The binder covers a largely hydrophobic helical surface on a bacterial short-chain dehydrogenase, along with a neighboring loop. It is a 63-residue minibinder that lays its β-strands against this patch. All structures and binding effects described here are computed, not measured.

Target sequence: MEILINNAGHGLQGSFLGTSVQSTLDMVQLDIASLTVMTRLFGADMRQRGHGRILLVASLLALWGVEDMAVYGASKAYVLRLGDALHREFKRDGVTVTSLCPGMSNTGFAQAAQQKITLGLKLAMMQPAPVVRAGIRALHKGRISIVPGLGNKIGAAIIWATPRWLHQGFFARVMNG

Starting binder sequence: DHLHVPIDSPARVVIFEFDEDGFVVRMDIRPYDGSPVPVRPGSLVVIYPEKTDRILAYMRRPN

A model of the two together, with the target as the first chain:
């Protein structure tokens, strides 16, 4: 049946204590809870039909503690861990779950694309970028995750291969410097 | 526009509202009593029974 693209929320750059309690709670509710509910409901429906594909949009920011984007990075880590678990749980039910980990570049925080409001079934109309295309290819191949872009793949591999205490300080310096 | 199903078991409704970028800006979950649920432009409404995994979903395009 259908492909669900589940893209957890906007990121807002700013210090953790510079963000109001209410805005923090709203970000958690929308970035984590809404993605979870949508995945739960449509995932269950797909399992009953024995077919479906779910693309969860995480981020490279999920891979370490990101200064000044703490809640956003944590929400993307939630998405990545959820995707890893559901990939294995849903596989025997004929449902593919793939996590897309785009790079950090830039744009997309305040984009005004009217066609992006259409959820789930109109996937390609929202995101004409090569990143979305790579995610869709990985989803059709049944991969657990995809990091588009060679530089981003190398960076992710380094993070995965280094001890947590090492990459927290080192990568924070690189990103802030 | 309204979304409505006959009730023969307990059910819930969840309403997602999206901004122009396709991000969810509101989610509301409540018990479903069988009355018609308004479907506003740019929203997704899902009615689901508590006991089964089948859902009824409808998404309305923005104006």
């Amino acid at each position: 049946m259908e492909i669900l693209i589940n893209n957890a929320g906007h990121g807002l750059q700013g210090s953790f204590l510079g963000t109001s309690v209410q805005s923090t709670l709203d970000m958690v509710q929308l970035d984590i809870a809404s993605l979870t509910v949508m995945t739960r409901l449509f995932g269950a429906d797909m399992r009953q039909r024995g077919h479906g594909r779910i693309l969860l949009v995480a981020s490279l920011l999920a891979l370490w503690g990101v200064e000044d984007m703490a809640v956003y990075g944590a929400s993307k880590a939630y998405v990545l861990r959820l995707g890893d678990a559901l990939h294995r749980e849903f596989k025997r039910d004929g449902v593919t779950v793939t996590s897309l980990c785009p790079g950090m570049s830039n744009t997309g925080f305040a984009q005004a694309a009217q066609q992006k409001i259409t959820l789930g079934l109109k996937l390609a109309m929202m995101q004409p970028a090569p990143v979305v295309r790579a995610g869709i290819r990985a989803l059709h191949k049944g991969r657990i995750s995809i990091v588009p872009g060679l530089g981003n793949k190398i960076g992710a591999a380094i993070i995965w291969a280094t001890p947590r205490w090492l990459h927290q300080g080192f990568f924070a310096r690189v990103m802030n410097g | 526009d309204h979304l409505h199903v006959p009730i023969d078991s307990p059910a819930r409704v969840v309403i997602f509202e999206f901004d122009e970028d396709g991000f969810v800006v509101r989610m509301d979950i409540r018990p479903y009593d069988g009355s018609p649920v308004p479907v506003r432009p740019g929203s997704l409404v899902v009615i689901y029974p508590e006991k089964t995994d089948r859902i009824l979903a409808y998404m309305r395009r923005p104006n």

Each variant mutates the reference, the best binder so far, which is initially the starting design.

## Variant 1

What follows from F23->H in strand 2 with R54->F in a loop? Predicted binding is greatly reduced. Binder F23 originally rests against target N7, G9 and H10, and binder R54 against target Q48. The variant cannot be placed reliably, so its contacts are unknown.

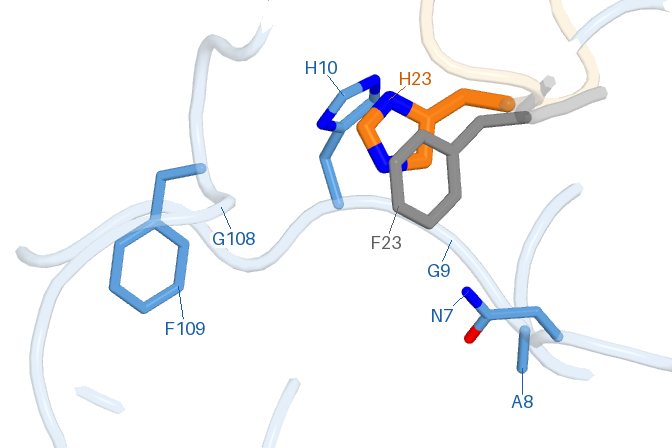
F23->H overlaid on the reference pose, with the old side chain gray, the new one orange and target residues, including N7, G9 and H10, blue. These views use one predicted model apiece and draw its polar contacts as dashes; the text goes by what most predictions agree on, which may be fewer bonds.

## Variant 2

How do Y48->W in strand 3 and R61->Q in strand 4 fare? The pair is computed to be unfavorable. Binder Y48 meets target L41, while binder R61 has no lasting partner. The larger ring may fit poorly, but no dependable pose confirms this.

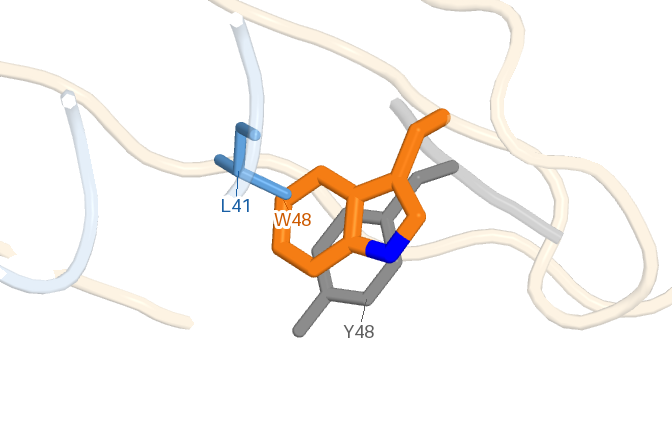
Y48->W beside target L41.

## Variant 3

What happens with F16->Y in strand 1 and Y48->L? Predicted binding is reduced, and the pose becomes uncertain. Binder F16 lies against target S34, V37 and M38, where a hydroxyl could be costly to bury. Losing the ring beside target L41 may also matter.

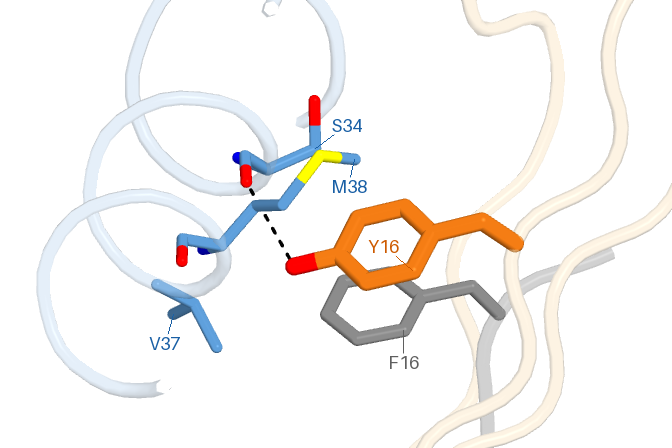
F16->Y beside target S34, V37 and M38.

## Variant 4

What do the loop mutations E20->R and D53->Y do? They sharply reduce predicted binding. Binder E20 only grazes target I117, but binder D53 touches target A44 and forms a salt bridge with target R47. Tyrosine cannot keep that charge pairing, a plausible cost, though the new contacts are unresolved.

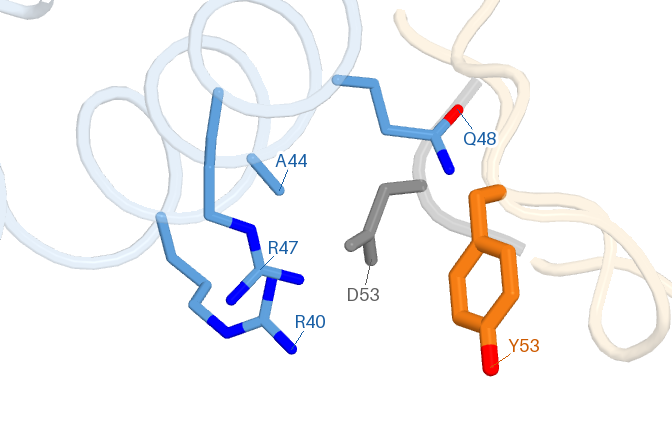
D53->Y on the reference pose, near target R40, A44 and R47.

## Variant 5

How does the binder respond to M27->R in strand 2 and I55->M in a loop? The result is computed to be very unfavorable. Binder M27 covers target A33, S34 and V37, and binder I55 meets target F42 and D45. No clear pose emerges, perhaps because arginine brings charge onto a mostly nonpolar surface.

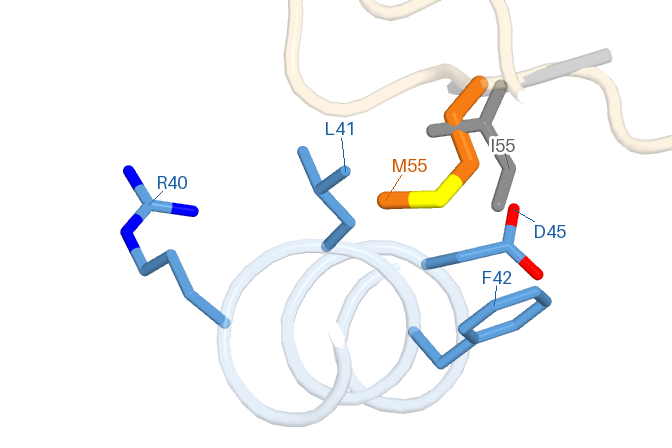
I55->M on the reference pose, near target L41, F42 and D45.

## Variant 6

What does R54->Y do alone? Predicted binding is strongly reduced. A flexible, charged side chain beside target Q48 becomes an aromatic ring, which may suit this polar edge poorly. The binder's placement is left in doubt.

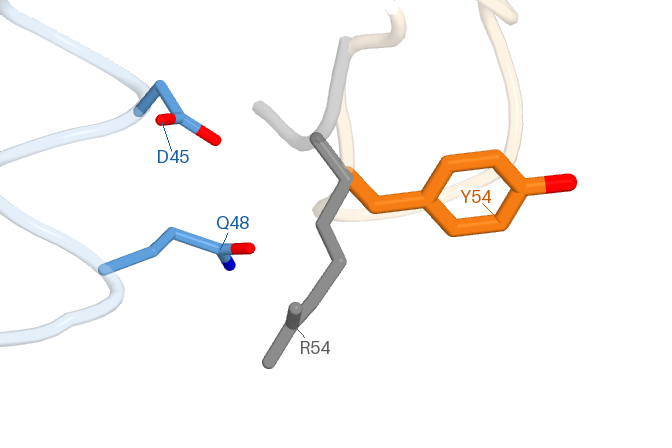
R54->Y on the reference pose, near target D45 and Q48.

## Variant 7

What comes of F16->M with V46->I in strand 3? Together they are computed to be unfavorable. The binder gives up its ring against target S34, V37 and M38 and adds bulk by target L41 and F42. Both replacements are hydrophobic, suggesting that shape matters too, but their contacts cannot be established.

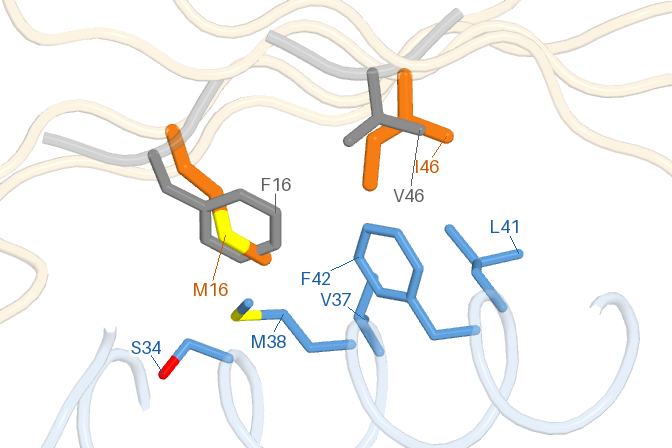
F16->M and V46->I along target S34, V37, M38, L41 and F42.

## Variant 8

How do V24->M in strand 2 and I55->W compare with the reference? Predicted binding is reduced by a wide margin. Binder V24 sits against target S34, and binder I55 against target F42 and D45. Either larger side chain might crowd the helix, though no trustworthy pose shows this.

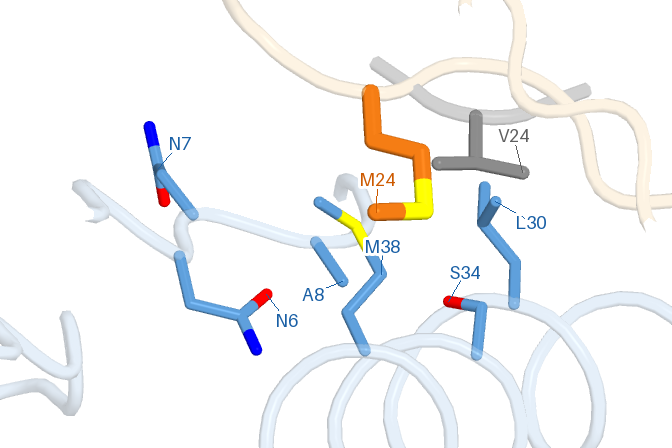
V24->M near target N7, L30, S34 and M38.

## Variant 9

What if M27->L accompanies R54->Y? The combination is computed to be highly unfavorable, with no settled pose. Leucine puts a branched side chain where methionine meets target A33, S34 and V37. Because R54->Y alone already causes a large predicted loss, leucine's effect is unclear.

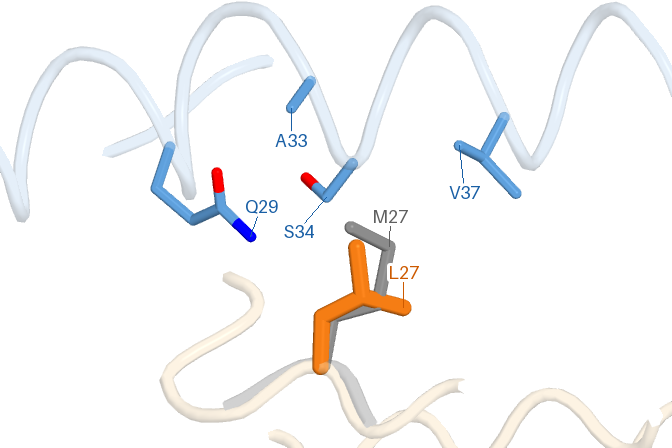
M27->L on the reference pose, near target A33, S34 and V37.

## Variant 10

What is the effect of E20->P with G22->S in strand 2? Predicted binding is greatly reduced. Both original residues merely brush target I117, and the new pose is unreliable, so contacts do not explain the loss. Adding proline or removing glycine may strain the binder's turn.

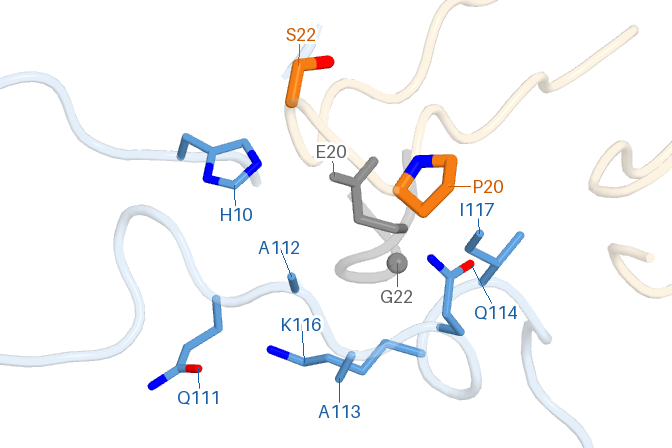
E20->P and G22->S on the reference pose, near target H10, K116 and I117.

## Variant 11

How does Y48->L fare by itself? It is computed to be strongly unfavorable, and the binder has no well-defined placement. Leucine apparently cannot replace the tyrosine ring against target L41. The contacts leave unexplained why the loss is milder alongside F16->Y.

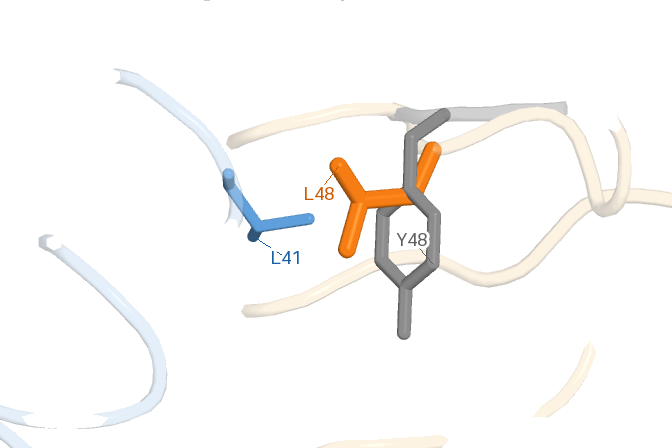
Y48->L on the reference pose, beside target L41.

## Variant 12

What results from I29->M in strand 2 and I55->A? Predicted binding is much reduced. Binder I29 touches target V37, while alanine removes most of the side chain facing target F42 and D45. Lost packing is plausible, but the pose is uncertain and neither mutation is isolated.

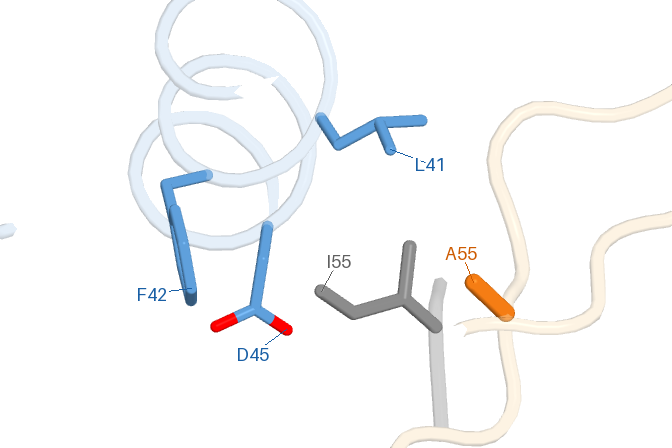
I55->A beside target L41, F42 and D45.

## Variant 13

What does F23->K change? Predicted binding is essentially unchanged, so the reference stays. Phenylalanine's contacts with target N7, G9 and H10 shrink to a glancing touch on G9, while binder F18 gains contact with target M38. That gain may offset the loss, and the ring appears dispensable.

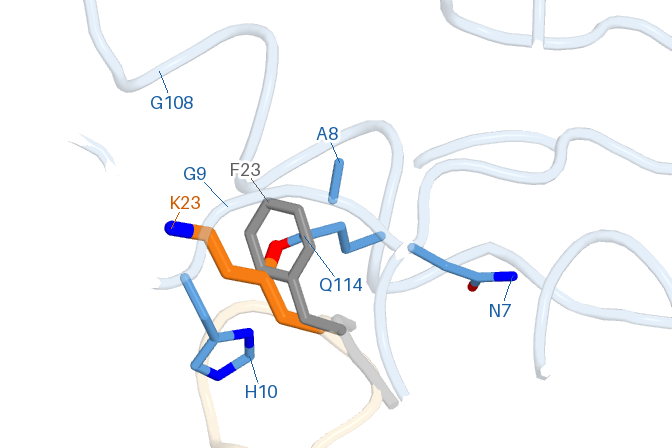
F23->K near target N7, A8, G9 and H10.

## Variant 14

How does R54->M turn out? This mutation is computed to be very unfavorable and yields no reliable pose. Methionine keeps a long side chain at the position facing target Q48, but lacks arginine's charge and hydrogen-bond donors. As with the aromatic replacements, added hydrophobicity may be the problem.

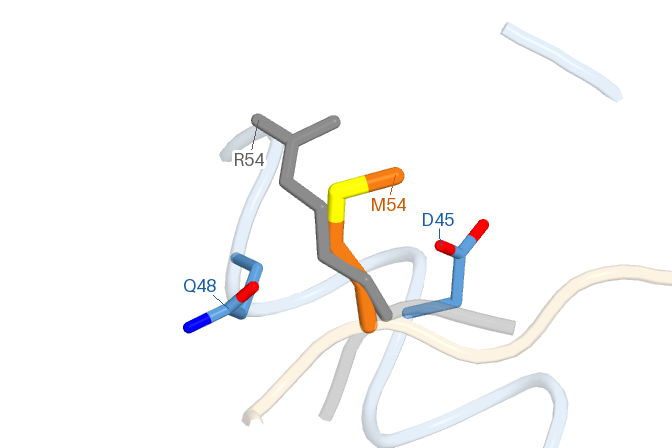
R54->M on the reference pose, near target D45 and Q48.

## Variant 15

What happens with D19->M in strand 1? Predicted binding is improved, and this variant becomes the reference. Aspartate's hydrogen bond to target H10 disappears, and methionine finds no steady partner.

The pose shifts, however. Binder F18 reaches target M38, binder D53 trades target A44 and R47 for packing and a salt bridge with target R40, and binder A57 leaves target F42. The benefit may come from this reseating along the helix.

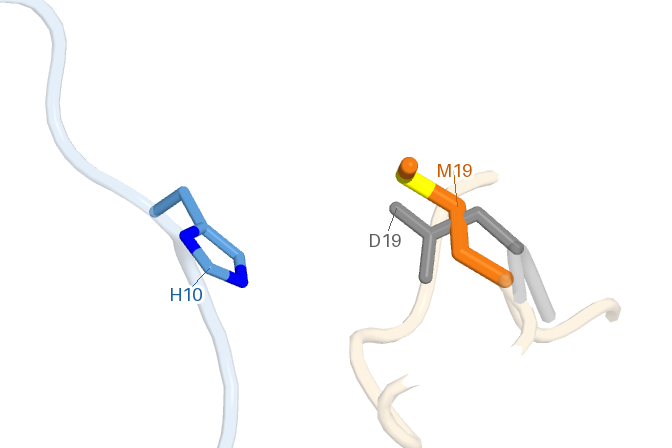
D19->M near target H10.

## Variant 16

What do the loop mutations D8->K and R54->N bring? The pair is computed to be favorable, and both join M19 in the reference. Binder position 8 has no steady contact before or after, and position 54 loses its faint touch on target Q48. Binder D53 also loses its packing against target R40. These contacts do not explain the gain, and neither mutation can be credited alone.

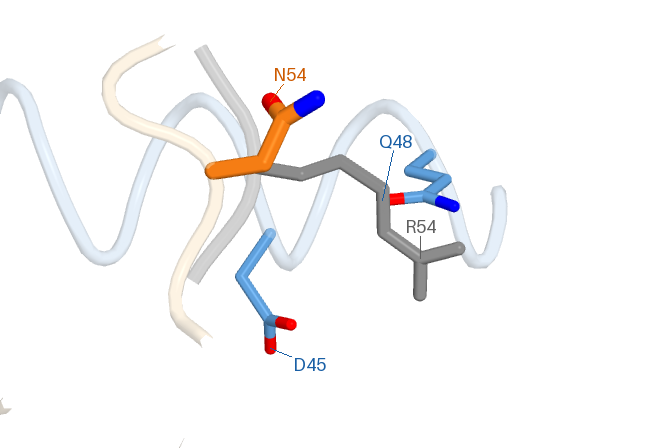
R54->N near target D45 and Q48.

## Variant 17

How do M19->D and F23->T perform together? Predicted binding is sharply reduced, and the placement becomes uncertain. In the reference, binder M19 skims target H10 and binder F23 leans on target N7. Restoring aspartate may undo the earlier gain, although threonine's share is not isolated.

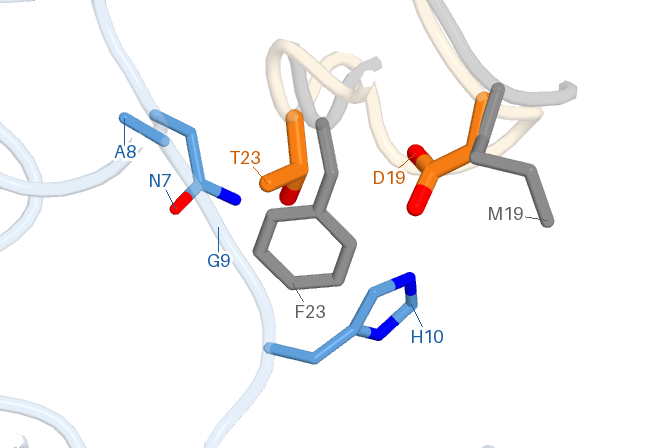
F23->T and M19->D on the reference pose, near target N7, A8, G9 and H10.

## Variant 18

What about F23->L with M27->T? They are computed to be highly unfavorable. Leucine removes the ring beside target N7, and threonine is shorter and more polar than the methionine spanning target A33, S34 and V37. Poorer coverage of the helix is a possible cause, but the new contacts are unknown.

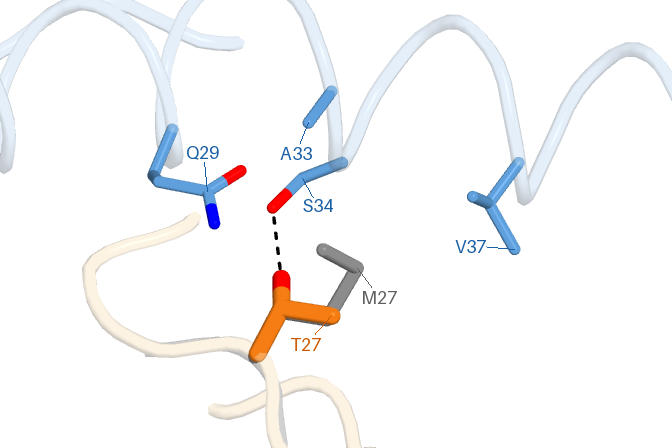
M27->T beside target A33, S34 and V37.

## Variant 19

What follows when F23->T is paired with P49->D in strand 3? Predicted binding is improved, and both mutations are kept. Where phenylalanine simply rests on target N7, threonine hydrogen-bonds to it and fits against target A8 and G9. Binder position 49 has no stable contact either way, and binder F16 loses target V37.

A small hydroxyl-bearing side chain plausibly suits this loop, while removing proline could help the binder's strand. The contrast with variant 17 shows that the outcome depends on what accompanies F23->T.

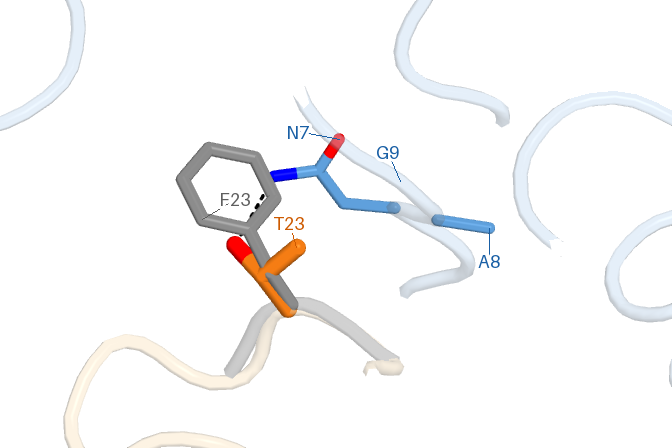
F23->T beside target N7, A8 and G9.

## What the target wants

The best design is variant 19, carrying D8->K, D19->M, F23->T, P49->D and R54->N. Its predicted binding is greatly improved over the start, and its interface is modelled with confidence.

Final binder sequence: DHLHVPIKSPARVVIFEFMEDGTVVRMDIRPYDGSPVPVRPGSLVVIYDEKTDNILAYMRRPN

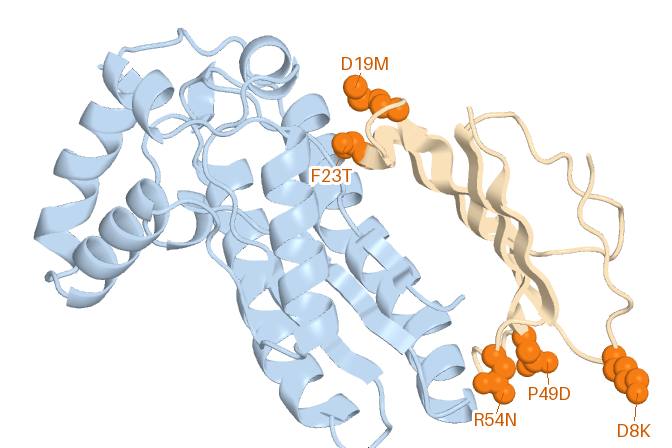
The final complex, with the target pale blue, the binder pale orange and side chains that differ from the start as orange spheres.

The predictions favor a closely fitted hydrophobic sheet over the target helix. Binder F16 and F18 supply aromatic rings for target M38, binder M27 and I29 cover target V37, and binder Y48 and I55 meet target L41. Binder L44, V46, I55 and Y58 gather around target F42.

At the edges, they favor polar pairing. Binder T23 hydrogen-bonds to target N7, binder V24 makes backbone hydrogen bonds with target N7 and G9, and binder Y58 bonds to the backbone of target M1. Acidic binder D53 pairs with target R40. Methionine is preferred to aspartate at binder position 19, and position 54 appears to suit a polar, nonaromatic residue.

The predictions disfavor leucine at binder position 48 and tyrosine or methionine at 54. Less certainly, because the evidence comes from paired mutations, they argue against charged or polar residues at 27, replacing F16 or I55, removing the charge at 53, and altering the turn at 20 and 22.